# Swapping side chains in a minibinder for a Hydrogenobacter phosphatase

The target was putative phosphoserine phosphatase 2 from Hydrogenobacter thermophilus. The site combined a helical surface rich in aromatic and aliphatic side chains with nearby loops and strands carrying several polar groups.

Target sequence: MKRLYLVRHAQSEYNEKGIFQGRLDSDLTPLGFVQARLLAREFLKKKVDIIYSSPQRRAYKTALTISDMLGTQLVVDERLREMSFGEYEGKHFWSMLEAHKDVFLNWLSNPVKHPLPTQESMEEFEKRVRSFLEDVKSSHYQNMLIVAHGGTLHAIVCLLTGIGLENLWNIHMDNAGITEIHMEGEKSTLVYLNKLCHTRQLT

Starting minibinder, 63 residues: MELLRVIDFKGYRIRIFDLNEKEYKVILSDKYTDEIQLSIPVSKETSMDKIFQLIKSAIDIFV

In silico complex, binder last:
Amino acid sequence: MKRLYLVRHAQSEYNEKGIFQGRLDSDLTPLGFVQARLLAREFLKKKVDIIYSSPQRRAYKTALTISDMLGTQLVVDERLREMSFGEYEGKHFWSMLEAHKDVFLNWLSNPVKHPLPTQESMEEFEKRVRSFLEDVKSSHYQNMLIVAHGGTLHAIVCLLTGIGLENLWNIHMDNAGITEIHMEGEKSTLVYLNKLCHTRQLT
Amino acid sequence: MELLRVIDFKGYRIRIFDLNEKEYKVILSDKYTDEIQLSIPVSKETSMDKIFQLIKSAIDIFV
């Protein structure tokens, strides 16, 4: 049985500003660094044989914080990059939704049927995520941590559980949220989605 | 406009108003500052439940 831990990167500058990121690169906020340290403490309680990370700074710095605390090897994999949102990258999301209402509402409803103009094609996106998952399935590692982005991690869940990429935006993961999937033969089980124990305020 | 439904989600307030015979008005604001982030008309062919679902998905992408 394989255990996959999926972690959405900690808060980035563009998350805080409401800016479409995609392939644009921004750094972790001060809160983002706190989230990354709390993630690392949570993973001290777990067996992690290897960490895979997106190369994008927000994911890499989150993964590096965990890797440093655990002493676990960290491998950067280009297939874990966020979906490219094309011409919308760098723009304020609410402003773009307001200006292009039907485009964005259709995309939110079914990104397979209604992709954003100029975004990375859903075919190319699916292909690279499936390619990564084939390596996960054939890996000798049993307990793997994957640090990436909302779109990419949602796709991993959609593909492993068989609900399909039309549901990409029907899954929710917060910054630094932890999702756990167990893989056994052809069966994948979503154990928990978006666990936030380390980011909750106690007041 | 008549307020029909309101929910709070992740620091935002999502309000749906009766705009006219064919449309709702959907307003998204910061729950703490009241700053409006989004104000759009949406066809009543889309149910209020579906509207909330879509706006929550949008919040999830950017928050």
């Amino acid at each position: 049985m394989k255990r996959l831990y999926l972690v959405r990167h900690a808060q980035s500058e563009y998350n805080e500003k409401g800016i479409f990121q995609g392939r644009l690169d921004s750094d972790l906020t001060p809160l983002g660094f706190v989230q990354a340290r709390l993630l690392a403490r949570e993973f001290l309680k777990k067996k992690v044989d290897i960490i895979y990370s997106s190369p994008q700074r927000r994911a890499y710095k989150t993964a590096l914080t965990i890797s440093d605390m655990l002493g676990t090897q960290l491998v950067v994999d280009e297939r874990l990059r966020e979906m490219s949102f094309g011409e919308y990258e760098g723009k304020h999301f609410w402003s773009m939704l307001e200006a292009h209402k039907d485009v964005f509402l259709n995309w939110l409803s079914n990104p397979v049927k209604h992709p954003l103009p100029t975004q990375e094609s859903m075919e190319e996106f699916e292909k690279r995520v499936r390619s990564f998952l084939e390596d996960v399935k054939s890996s000798h590692y049993q307990n793997m941590l994957i640090v990436a982005h909302g779109g990419t991690l949602h796709a991993i869940v959609c593909l492993l559980t068989g609900i399909g990429l039309e549901n990409l935006w029907n899954i929710h993961m917060d910054n630094a949220g932890i999702t756990e999937i167990h893989m056994e033969g052809e069966k994948s089980t979503l154990v928990y989605l978006n666990k936030l124990c380390h980011t909750r305020q106690l007041t | 406009m008549e307020l029909l439904r309101v929910i709070d989600f992740k620091g935002y307030r999502i309000r749906i108003f009766d705009l006219n015979e064919k449309e709702y008005k959907v307003i998204l604001s910061d729950k703490y500052t009241d700053e409006i982030q989004l104000s759009i008309p949406v066809s009543k062919e889309t149910s209020m439940d579906k509207i909330f679902q879509l706006i929550k998905s949008a919040i999830d992408i950017f928050v």

Every structure and every effect on binding described here came from computation rather than measurement. Each mutant was built on the running best, at first the starting design, and compared with it.

## A58I/D60Y/I61F

The swaps A58I/D60Y/I61F ranked far worse than the start and were dropped. In the binder's helix, Ala58 had nestled against target Phe93, Trp94 and Leu108, Asp60 had hydrogen-bonded to target His172, and Ile61 had rested on target Trp107 and Trp169. The mutant could not be placed reliably on the target. Three larger side chains may have crowded the interface, but none could be blamed individually.

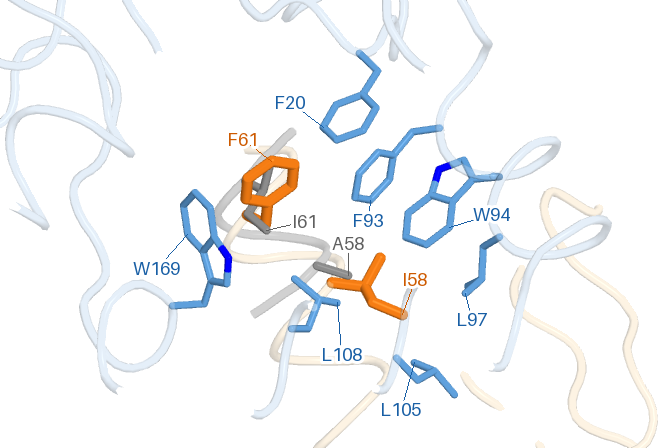
I61F and A58I near target Phe93, Trp94, Leu108 and Trp169, with old side chains gray, new ones orange and target residues blue. Only one of the repeated predictions is pictured each time, with dashes for its possible hydrogen bonds; some don't hold up in repeat predictions, and the text doesn't count them.

## K10E/K50T

K10E/K50T scored level with the start and was not kept. In a binder loop, Lys10 had formed a hydrogen bond to target His172 and a salt bridge with target Asp174, whereas Glu10 set a negative charge beside that aspartate. The helix swap K50T removed only a glancing contact with target Ser109. New contacts elsewhere, including binder Phe9 against target His172, may have offset the charge reversal.

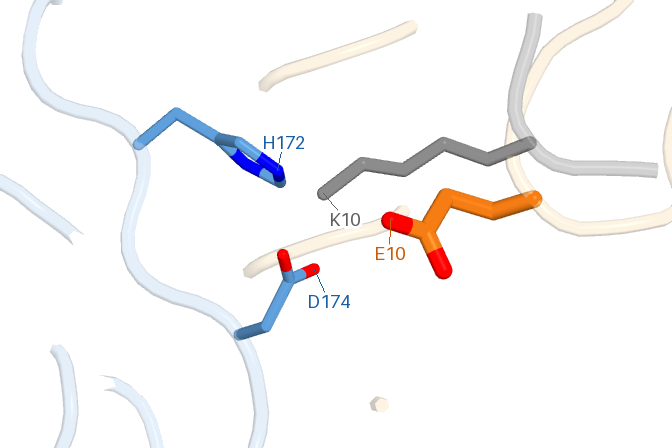
K10E beside target His172 and Asp174.

## D60N/F62E

The predicted effect of D60N/F62E was positive, making this mutant the running best. In the binder's helix, Asn60 stayed against target His172 without the aspartate's hydrogen bond. Binder Phe62 had touched target Phe20 and Phe93, while Glu62 lay along Gly18, Phe93 and Trp94.

Binder Tyr12 also gained a hydrogen bond to target Trp94, and binder Ile61 reached target Phe93. Removing the ring perhaps let its neighbors settle onto the aromatic patch, though the two swaps were not tested separately.

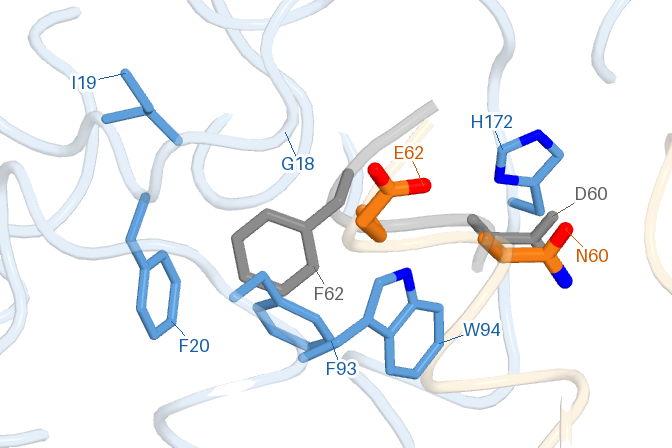
F62E and D60N with target Gly18, Phe20, Phe93, Trp94 and His172.

## S39W/K50N/N60Y

S39W/K50N/N60Y scored far below the running best. On the binder's fourth strand, Ser39 had made a backbone hydrogen bond to target Glu98, which Trp39 only grazed. In its helix, Asn50 had no lasting contact and Tyr60 still leaned on target His172. Binder Lys10 lost its bonds to target His172 and Asp174, and binder Ala58 left target Leu108. One or both of the new rings may have shifted the binder.

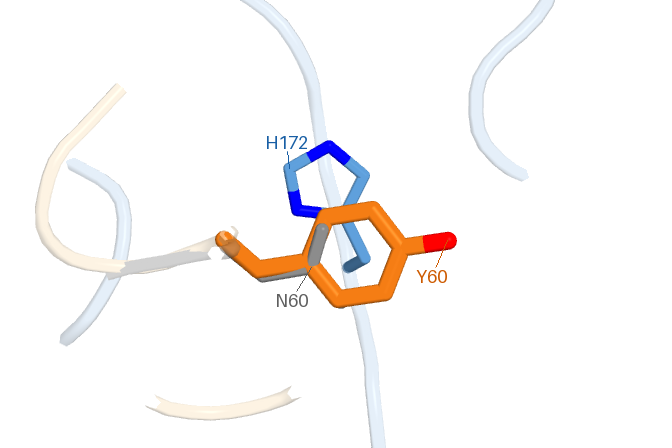
N60Y next to target His172.

## A58M

On its own, A58M ranked far worse. Binder Met58 retained the alanine's target partners and added Phe20 and Leu97, but binder Tyr12 lost its hold on target Trp94, and binder Ser39 lost its bond to target Glu98. The longer side chain plausibly acted as a wedge, touching more of the target while prying other parts of the interface apart.

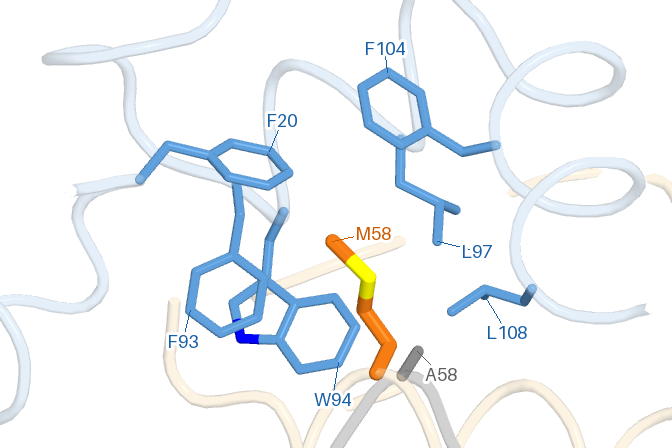
A58M among target Phe20, Phe93, Trp94, Leu97 and Leu108.

## A58F/V63E

For A58F/V63E, the predicted effect was strongly negative. Binder Phe58 extended the alanine's contacts to target Phe20, Leu97 and Phe104. At the binder's tip, Glu63 made backbone hydrogen bonds to target Arg8, Asn15 and Asn175, which valine had only brushed. As with methionine, however, the hydrogen bonds from binder Tyr12 and Ser39 disappeared, suggesting that bulk at position 58 was again the problem.

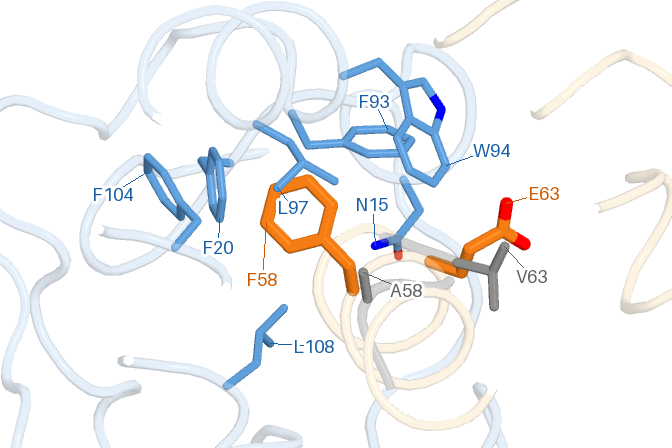
A58F and V63E with target Asn15, Phe20, Phe93, Trp94 and Phe104.

## A58L

The single swap A58L scored far below the running best. Where binder Ala58 had fitted against target Phe93, Trp94 and Leu108, the leucine mutant gave no dependable model of the complex. Leucine normally suits such hydrophobic neighbors, so size or shape was the likelier obstacle.

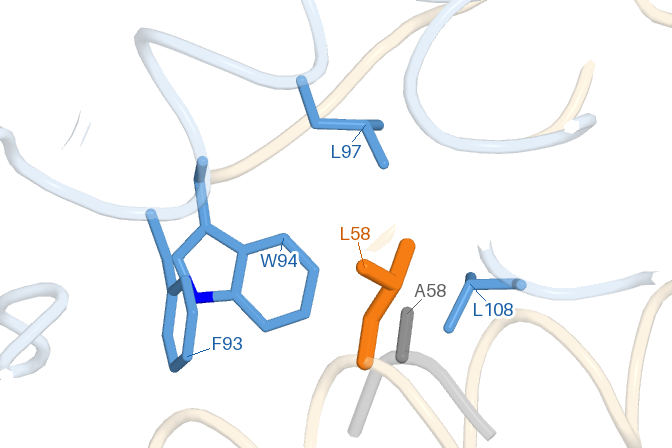
A58L facing target Phe93, Trp94, Leu97 and Leu108.

## V63Q

V63Q ranked better and joined D60N/F62E in the running best. The binder's last residue went from skimming target Arg8, Asn15, His172 and Asn175 to making backbone hydrogen bonds with Arg8 and Asn15. Glutamine may have been more comfortable than valine in this polar corner, allowing the chain end to settle. Similar bonds had appeared with Glu63, where any benefit could have been masked by A58F.

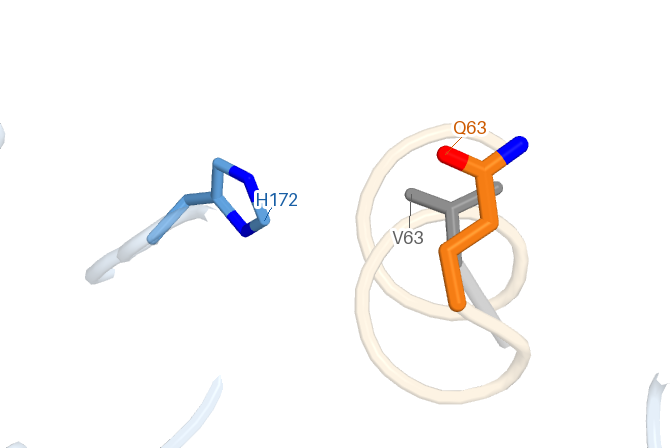
V63Q near target His172.

## Q37Y/N60G/E62A

Q37Y/N60G/E62A scored above the running best, and all three swaps were carried forward. On the binder's fourth strand, Tyr37 lay against target Trp94 as glutamine had, now offering an aromatic ring. Binder Ala62 kept target Phe93 and Trp94 while giving up Gly18. Binder Asn60, which by now hydrogen-bonded to target His172, became a glycine that scarcely reached it.

Elsewhere, binder Phe9, Leu54 and Ser57 gained contacts with target His172, Leu105 and Trp169, respectively, although binder Tyr12 left target Trp94 and binder Lys10 lost its hydrogen bond. A trimmer helix face, less charge beside the aromatic patch or the new ring could each have helped.

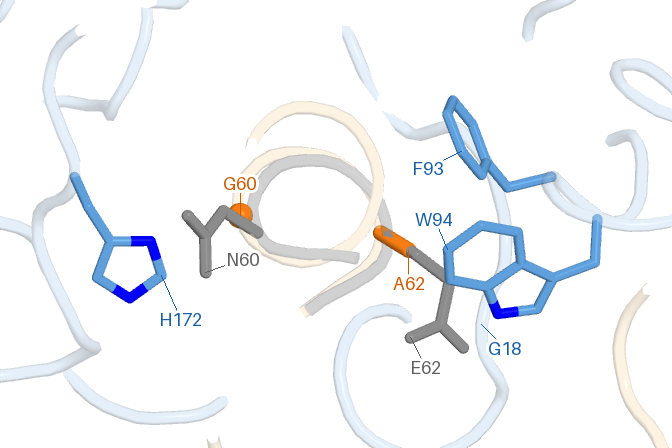
E62A and N60G with target Gly18, Phe93, Trp94 and His172.

## Q53K/I55M

The predicted effect of Q53K/I55M was neutral, so the running best stood. In the binder's helix, Lys53 replaced a hydrogen bond to target Asn170 with simple contact. Binder Met55 just reached target Leu105, where isoleucine had had no stable partner. Binder Tyr12 regained target Trp94, but binder Leu54 and Ala58 lost target Leu105 and Leu108, respectively, in what seemed an even trade.

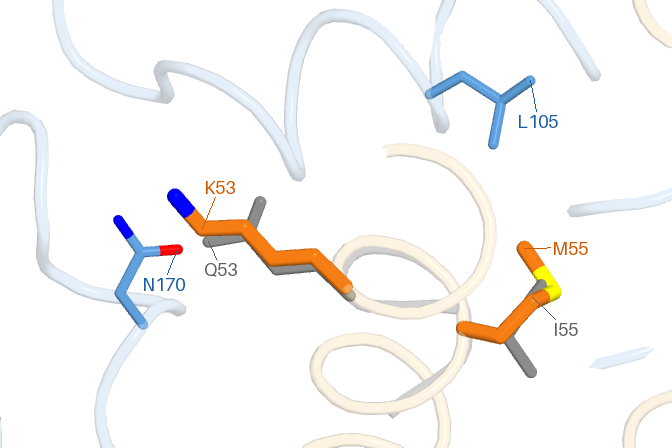
Q53K and I55M near target Leu105 and Asn170.

## Q53K/G60F

Q53K/G60F ranked worse. Binder Lys53 again lacked the hydrogen bond to target Asn170, and this time hardly touched it. Binder Phe60 settled against target His172, while binder Phe9 and Lys10 lost contact with that histidine. Since Q53K had been tolerated alongside I55M, suspicion fell on the ring at position 60, which may have displaced the histidine's other partners.

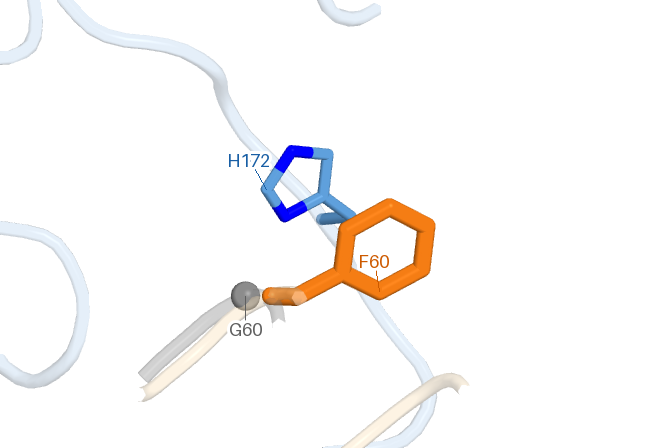
G60F beside target His172.

## K10G/E21D/S57G

With K10G/E21D/S57G, the ranking was essentially unchanged, and the swaps were left behind. Binder Gly10 surrendered the salt bridge with target Asp174 and the contact with His172. In the binder's helix, Gly57 lost the serine's hydrogen bond to the backbone of target Trp169. Binder loop position 21 had no regular partner in either form. The lost polar bonds were apparently dispensable, perhaps helped by a new backbone bond from binder Gly60 to target Arg8.

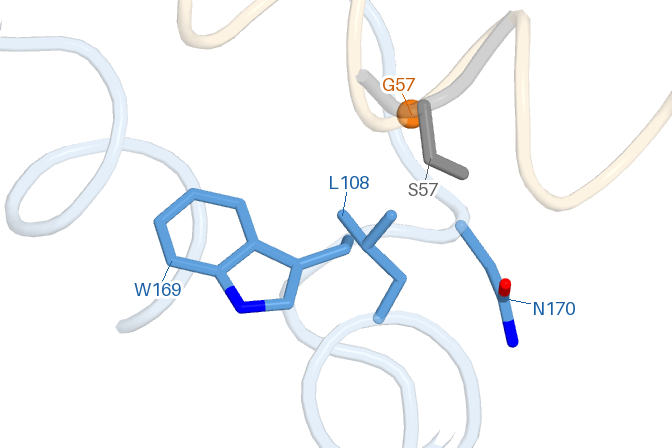
S57G with target Leu108, Trp169 and Asn170.

## T46I/M48K

T46I/M48K scored about even with the running best and was not adopted. Neither binder position, 46 in a loop or 48 in the helix, engaged the target consistently before or after. A new contact between binder Val42 and target Leu105 brought no evident benefit.

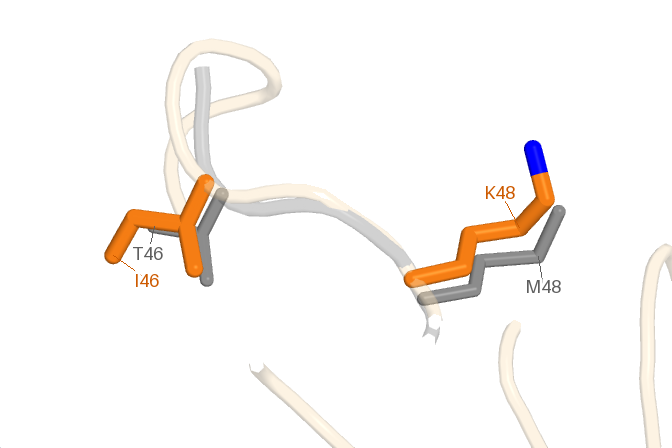
T46I and M48K, with no target residue near enough to draw.

## P41D/A62V

P41D/A62V ranked neither better nor worse, leaving the running best in place. On the binder's fourth strand, Asp41 preserved the proline's backbone hydrogen bond to target Lys101, a kind of bond that needs no particular side chain. Binder Val62 kept target Phe93 and Trp94 and added Gly18, suggesting some spare room there.

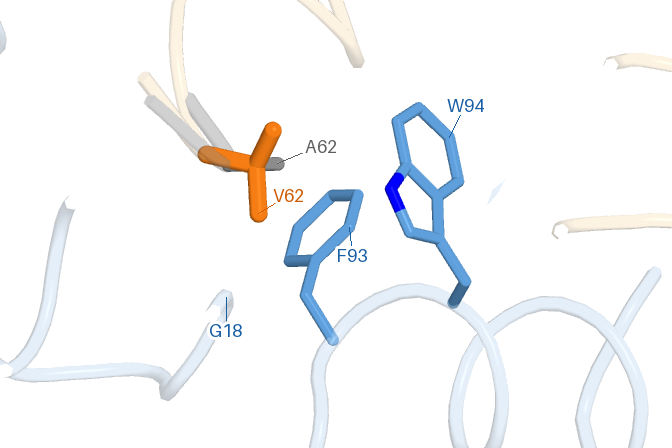
A62V near target Gly18, Phe93 and Trp94.

## G11D

G11D had no appreciable predicted effect and was set aside. This binder loop position made no sustained target contact as either glycine or aspartate, which probably explained the indifference.

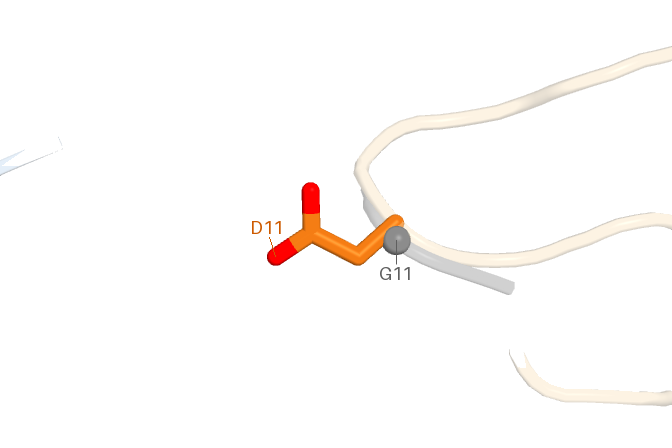
G11D, with no target residue within drawing range.

## L28V

The L28V mutant scored on a par with the running best and did not replace it. On the binder's third strand, the shorter valine still reached target Trp94, apparently well enough. Binder Tyr12 also met that tryptophan, while binder Ala58 lost target Leu108.

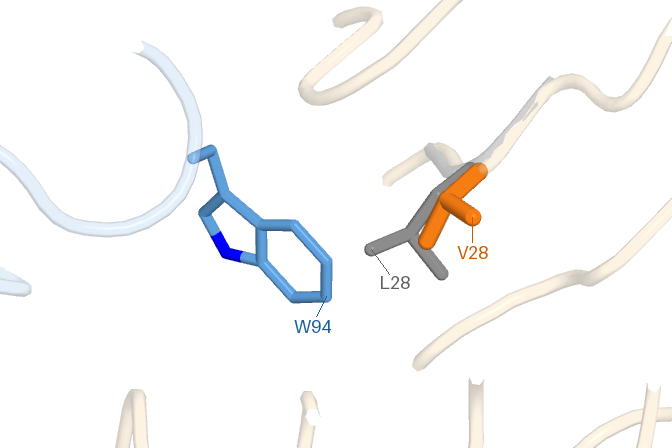
L28V next to target Trp94.

## Y37I/A58I/A62V

Y37I/A58I/A62V ranked far worse. Binder Ile37 remained on target Trp94, binder Ile58 added target Leu97, and binder Val62 gained a backbone hydrogen bond to target Asn15. Binder Lys10 slipped off target His172, but the contacts alone did not explain so large a fall. A62V had been tolerated earlier, and every mutant enlarging Ala58 had fared badly, so A58I was the leading suspect, although Y37I could not be cleared.

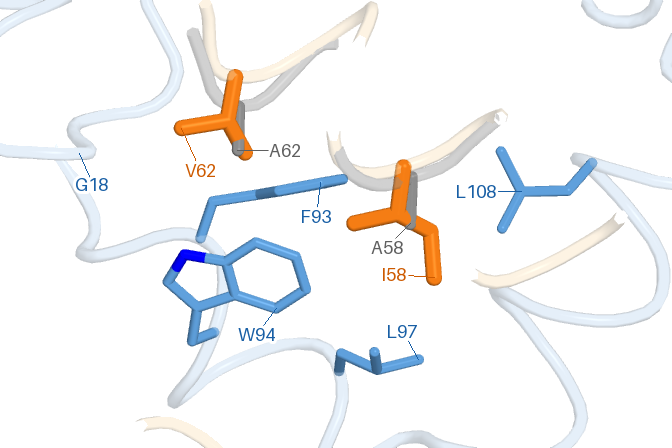
A58I and A62V among target Gly18, Phe93, Trp94, Leu97 and Leu108.

## Q37Y/D60G/F62A/V63Q, the overall best

The best design came from D60N/F62E, then V63Q, then Q37Y/N60G/E62A. It ranked far better than the start, and its interface was predicted with confidence.

Final sequence: MELLRVIDFKGYRIRIFDLNEKEYKVILSDKYTDEIYLSIPVSKETSMDKIFQLIKSAIGIAQ

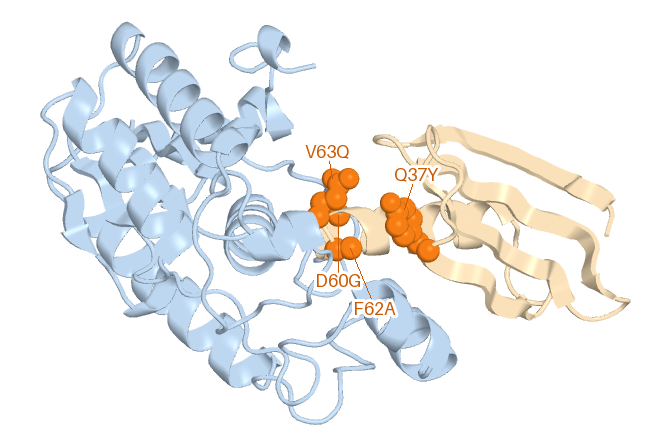
The final complex, with the target pale blue, the binder pale orange and side chains that differ from the start as orange spheres.

## What this target wanted from a binder

The predictions favored a close hydrophobic fit around target Phe93 and Trp94. Binder Leu28, Tyr37, Leu38 and Ile59 gathered around the tryptophan, and binder Ala58 and Ala62 touched both rings. Binder Leu54 covered target Leu105, Leu108 and Ser109, while binder Ile61 met target Phe20, Phe93, Trp107 and Trp169. Binder positions 38, 54 and 59 were never varied, so their roles rested on modelled contacts alone.

At the polar edge, the predictions preferred glutamine to valine at binder position 63, with backbone bonds to target Arg8 and Asn15. The side-chain bonds from binder Lys10, Gln53 and Ser57 seemed more negotiable, since mutants lacking them could score level.

Above all, the predictions favored small side chains at a few places on the binder's helix: alanine at 58, glycine or asparagine at 60, and alanine or valine at 62. The things to avoid were a bulky residue at 58 and, less certainly because other swaps always accompanied it, an aromatic ring at 60. At position 58, even side chains that touched more of the target came with much weaker predicted binding.